Minibinder substitutions against a bacterial DUF7662 domain-containing protein

The binder covered a surface near the N-terminus of the target, a bacterial DUF7662 domain-containing protein. The site consisted of two helical stretches, a short strand and the adjoining loops. The binder, a 94-residue miniprotein, met it mainly with side chains from strands 5 to 8.

Target sequence: MGKYGLLADYLRHAASPVSMTFDEIDHLVGGLPASARRHRAWWANEADGRHVQARAWVQAGWRVGDVSLTQERVRFARASATDA

Starting binder sequence: GKVVSTATLEVKGKKVEVEASDDGEIRVRLADKSATFTVSKAKKVRAFPQEIDGKPYLMVVAYDDKKKPIALLQLEVDKDGKMTLDHELRNKSD

All structures and binding outcomes here were predicted by computation, and none was measured in an experiment.

At the start, binder Met59, Leu72, Gln74 and Leu89 gathered around target Tyr10, with binder His87 against target His13. Binder Phe48 lay against target Met20, Glu24, His27 and Leu28, and binder Arg46 formed a salt bridge with target Asp26. A script chose the substitutions, all in the binder. Each trial was built on and compared with the best design so far, called the reference.

Trial 1. p.Ile52Gln gave a large predicted gain. On strand 5, the isoleucine had only grazed target Tyr10. Glutamine hydrogen-bonded to Tyr10 and to the backbone of target Ala15, and rested against Ala14. Binder Gln50 also gained a hydrogen bond to target Glu24, while binder Phe48 lost touch with Leu28. The amide probably suited this spot because it could engage polar groups that a hydrocarbon could not. This variant became the reference.

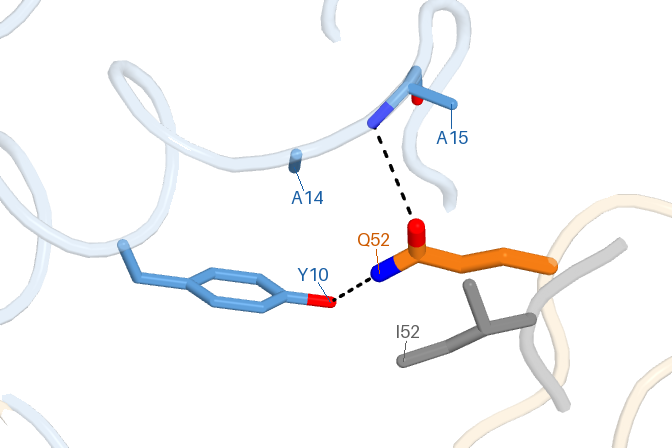
p.Ile52Gln near target Tyr10, Ala14 and Ala15, with the old side chain in gray, the new one in orange and target residues in blue. Throughout, dashed lines are the polar contacts of just the one model drawn; the text counts only contacts that most of the models share.

Trial 2. p.Leu72Arg was predicted to bind far worse. The leucine, on strand 7, had sat against target Tyr10 and Leu28, and with arginine the binder could not be placed reliably. A long, charged side chain was probably a poor match for this hydrophobic patch. Leu72 was retained.

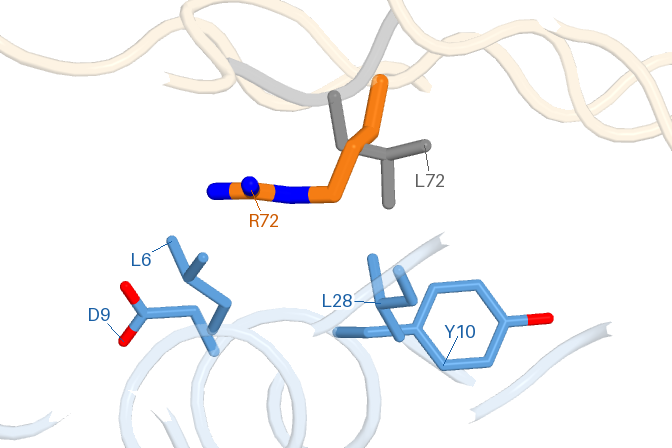
p.Leu72Arg with target Leu6, Asp9, Tyr10 and Leu28.

Trial 3. p.His87Arg was expected to help and was carried forward. Both the old and the new side chain on strand 8 lay against target His13, so the contacts did not explain the gain. Arginine has a longer reach and a flat guanidinium group that can stack on rings, either of which may have contributed.

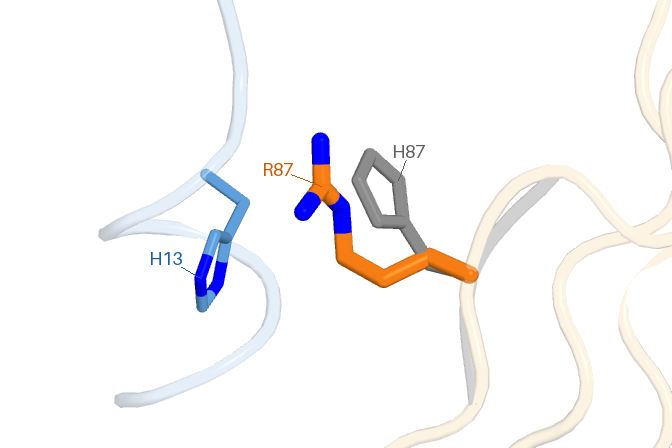
p.His87Arg beside target His13.

Trial 4. p.Phe48Leu + p.Val61Asp + p.Leu89Phe produced a large predicted loss, with no dependable binding arrangement. In the reference, binder Phe48 had touched target Met20, Glu24 and His27, binder Val61 had touched Leu28, and binder Leu89 had touched Asp9 and Tyr10. Placing a carboxylate against a leucine could be costly, as could shrinking the broad aromatic side chain at 48. The substitutions were not separated, so none could be blamed alone, and the set was dropped.

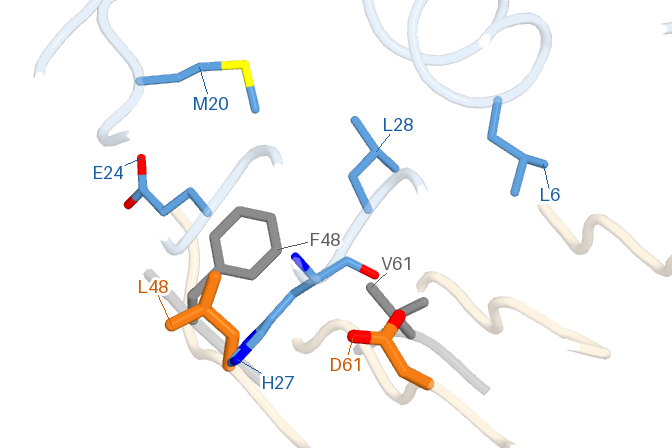
p.Phe48Leu and p.Val61Asp with target Leu6, Met20, Glu24, His27 and Leu28.

Trial 5. p.Gln52Val was predicted to be very harmful. The glutamine had rested against target Ala14, whereas valine made only a glancing contact with Tyr10. Binder Gln50 lost its hydrogen bonds to target Tyr10 and Glu24, and a new bond from binder Arg87 to the His13 backbone did not compensate. Like the original isoleucine, valine is branched and nonpolar, and it seemed unable to support the polar network here. Gln52 stayed.

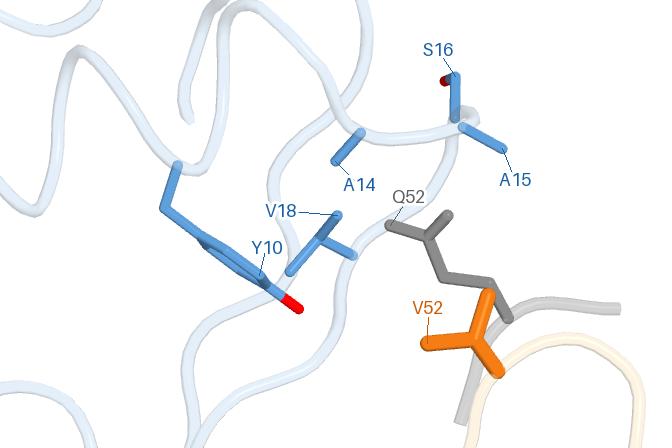
p.Gln52Val with target Tyr10, Ala14, Ala15, Ser16 and Val18.

Trial 6. p.Ala47His was expected to hurt. This strand 5 position had only marginal contact with target His27, whether it held alanine or histidine, and the contacts offered no reason for the loss. The larger side chain may have been awkward within the binder itself. The reference was unchanged.

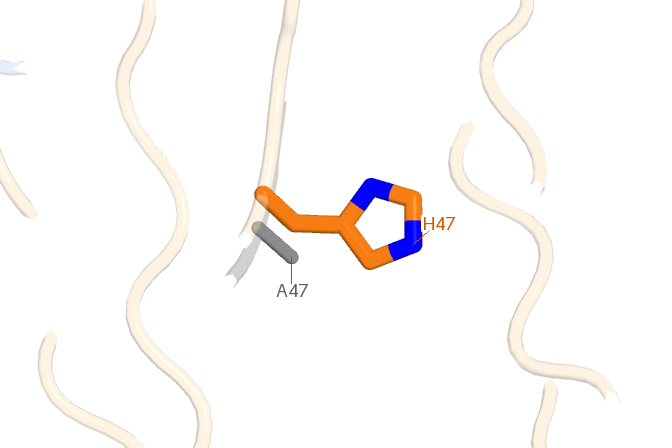
p.Ala47His, with no target residue near enough to be drawn.

Trial 7. p.Gln50Met was predicted to be harmless, with no clear benefit. On strand 5, glutamine had hydrogen-bonded to target Tyr10, Glu24 and the Ser19 backbone. Methionine instead nestled against Tyr10, Met20 and Glu24. Binder Tyr63 gained contact with target Gly30, while binder Phe48, Gln52 and Met59 lost contact with Met20, Ala14 and Tyr10, respectively. Nonpolar packing apparently offset the lost hydrogen bonds. The substitution was not adopted.

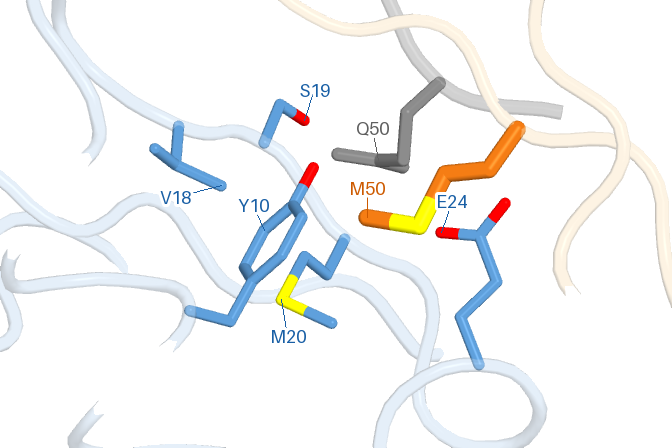
p.Gln50Met among target Tyr10, Val18, Ser19, Met20 and Glu24.

Trial 8. With p.Tyr63Phe, the design was predicted to bind better. The tyrosine on strand 6 had hydrogen-bonded to the backbone of target His27, and phenylalanine lay against that residue instead. Removing the hydroxyl may have let the ring settle more comfortably, or spared the cost of stripping water from a polar group. Phe63 entered the reference.

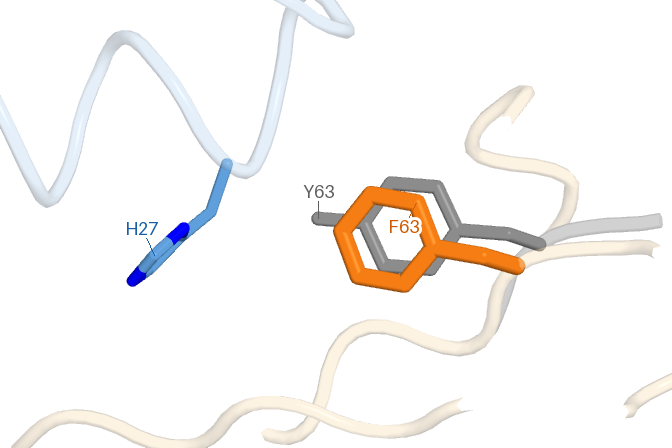
p.Tyr63Phe beside target His27.

Trial 9. p.Pro69Leu brought a large predicted loss. The proline, in a binder loop, had fitted against target Leu28, Val29 and Gly30. With leucine the binder shifted on the target, and residue 69 lay by Tyr10 and His13, its backbone hydrogen-bonded to Asp9. Binder Lys44 reached target Leu6, and binder Arg46 moved from His27 to Leu28. Binder Gln50 lost its bonds to target Tyr10 and the Ser19 backbone. The rigid proline may have shaped the loop for the earlier fit, and it was kept.

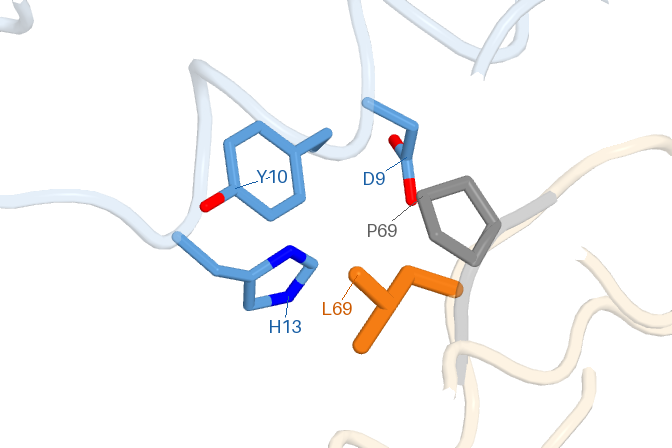
p.Pro69Leu with target Asp9, Tyr10 and His13, the old binder superimposed on the new pose.

Trial 10. p.Arg46Leu + p.Ala71Trp + p.Arg87Ser was expected to hurt greatly. Residue 46 still touched target His27, residue 71 still only brushed Leu6, and residue 87 still touched His13. Elsewhere, binder Phe48 lost target Met20, binder Val61 lost His27, and binder Gln50 lost its bond to Tyr10. New contacts joined binder Gln52, Asp53 and Leu72 to target Val18, Pro17 and Leu6, respectively. Removing positive charge near an acidic surface or adding a bulky tryptophan might have been responsible, but the effects could not be separated. The set was discarded.

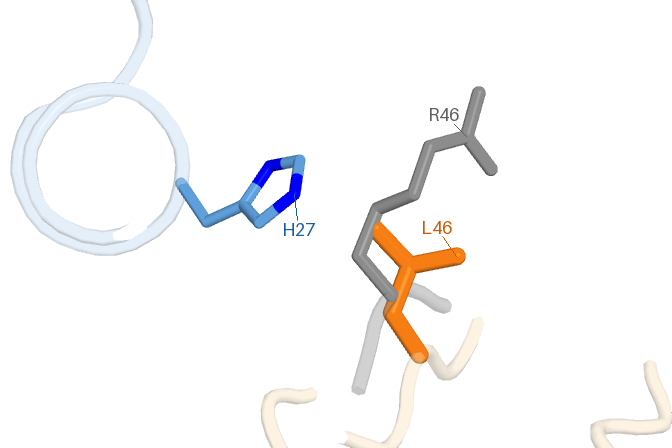
p.Arg46Leu beside target His27.

Trial 11. p.Pro69Glu was predicted to bind much worse. No trustworthy model of the complex emerged once the proline against target Leu28, Val29 and Gly30 was replaced. Glutamate brought a charge to a largely nonpolar spot, but uncharged leucine had also fared badly, which suggested that proline's compact shape or backbone constraint mattered. Pro69 remained.

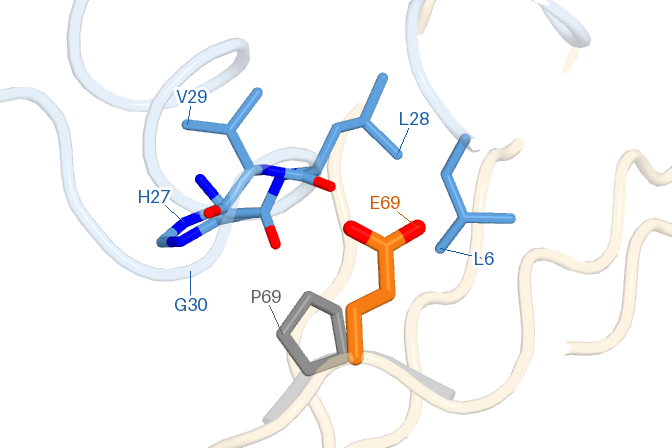
p.Pro69Glu with target Leu6, His27, Leu28, Val29 and Gly30, the variant superimposed on the earlier design's pose.

Trial 12. p.Ala71Val was predicted to be essentially neutral. Both residues on strand 7 only skimmed target Leu6, so the modest extra bulk apparently found nothing useful to fill. The reference kept alanine.

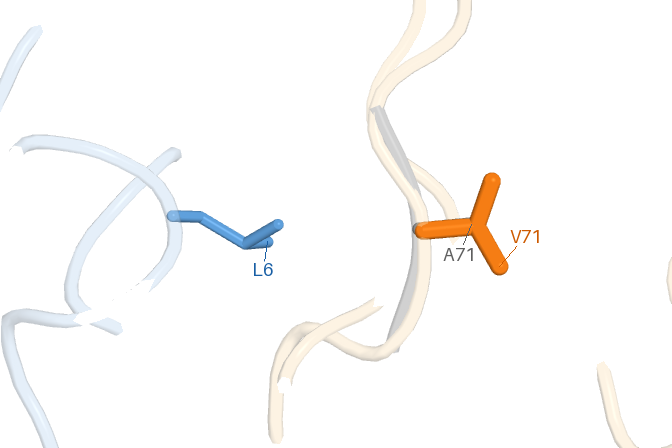
p.Ala71Val near target Leu6.

Trial 13. For p.Gln52Met, the predicted loss was large. In the reference, glutamine had hydrogen-bonded to target Tyr10 and the Ala15 backbone and had touched Ala14. Methionine merely leaned on Tyr10, and binder Gln50 lost its bond to that tyrosine too. Since methionine has a similar reach, length alone seemed insufficient. Together with isoleucine and valine, it pointed to a need for the polar amide, and Gln52 was retained.

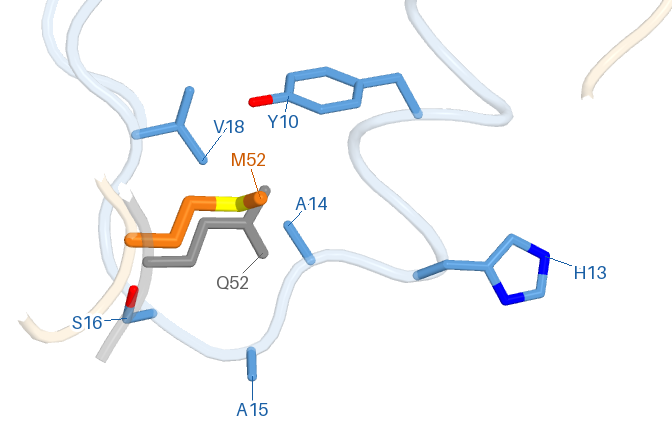
p.Gln52Met with target Tyr10, His13, Ala14, Ala15, Ser16 and Val18.

Trial 14. p.Pro49Ser + p.Phe63Tyr + p.Leu89Ile was predicted to be harmful. Residue 49 stayed at the fringe of target Glu24. Tyr63 restored the hydrogen bond to the target His27 backbone in place of the ring contact. Ile89 touched target Leu6 and Asp9, whereas leucine had covered Asp9, Tyr10 and His13. The return to tyrosine fitted a loss, given trial 8, though the other substitutions may have contributed. None was carried forward.

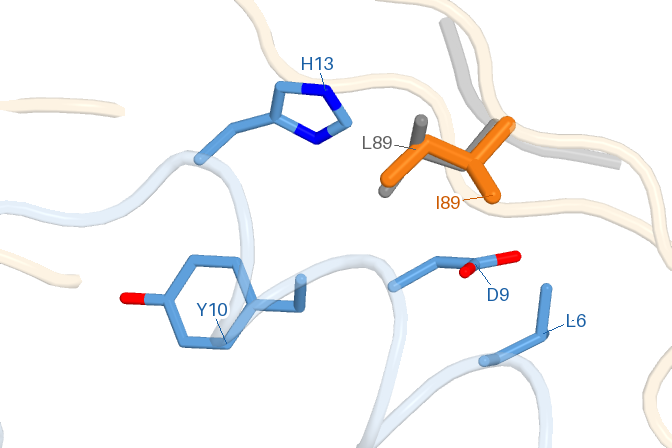
p.Leu89Ile with target Leu6, Asp9, Tyr10 and His13.

Trial 15. p.Phe63Leu was expected to hurt. Leucine scarcely reached target His27, against which the phenylalanine had rested, although binder Val61 gained contact with target Leu28. With both leucine and tyrosine ranked below phenylalanine, the position seemed to prefer an aromatic ring without a hydroxyl. Phe63 stayed.

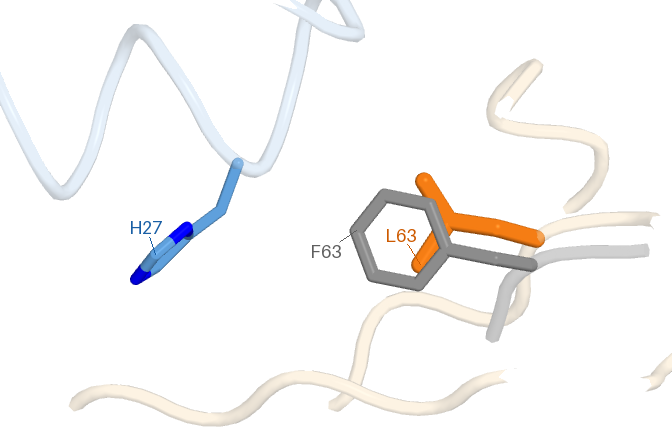
p.Phe63Leu beside target His27.

Trial 16. p.Gln50His + p.Leu89Phe + p.Asn91Lys yielded a predicted gain. His50 touched target Met20 and hydrogen-bonded to Glu24, replacing glutamine's bonds to Tyr10 and the Ser19 backbone. Phe89 covered target Asp9, Tyr10 and His13, as leucine had. On strand 8, Lys91 kept asparagine's contact with target Leu6, added Gly5 and formed a salt bridge with Asp9. Binder Arg46 gained a salt bridge with target Asp26, and binder Phe48 lost Met20. Binder Gln52 traded target Tyr10 and Ala14 for hydrogen bonds to Ser16 and the Pro17 backbone. The charge pairing may have helped, but no substitution could be credited alone. All three were adopted.

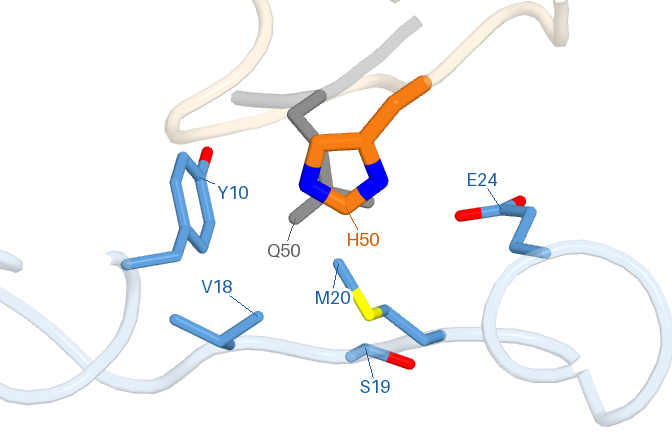
p.Gln50His among target Tyr10, Val18, Ser19, Met20 and Glu24.

The design from trial 16 was the best overall, with a confidently modelled interface and far better predicted binding than the start. It carried p.Gln50His + p.Ile52Gln + p.Tyr63Phe + p.His87Arg + p.Leu89Phe + p.Asn91Lys.

Final binder sequence: GKVVSTATLEVKGKKVEVEASDDGEIRVRLADKSATFTVSKAKKVRAFPHEQDGKPYLMVVAFDDKKKPIALLQLEVDKDGKMTLDREFRKKSD

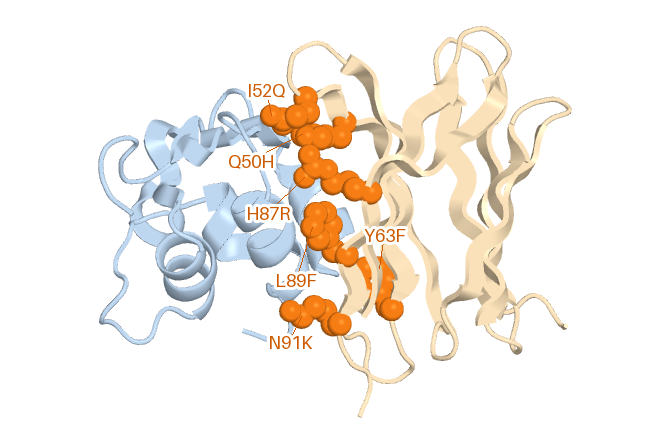
The whole final complex, with the target in pale blue, the binder in pale orange and the side chains that differ from the start as orange spheres.

Against this target, the predictions favored a nonpolar center with polar and charged residues around it. In the final model, binder Met59, Val61, Leu72 and Phe89 covered the patch formed by target Leu6, Tyr10 and Leu28, with binder Phe48 alongside at Glu24, His27 and Leu28. The clearest preferences were for glutamine at 52, hydrogen-bonding near the target's Ala14 to Pro17 loop, leucine over arginine at 72, and proline at 69. Phenylalanine was preferred at 63 and arginine at 87, although Pro69 and Phe63 had new partners in the final model (target Lys3 and Leu6, and Gly30, respectively).

At the rim, binder Arg46, His50 and Lys91 paired with target Asp26, Glu24 and Asp9, but their individual contributions were not isolated. Position 50 also tolerated methionine, and position 71 tolerated valine. The predictions argued against nonpolar side chains at 52, charge in the hydrophobic center, replacing Pro69, and histidine at 47.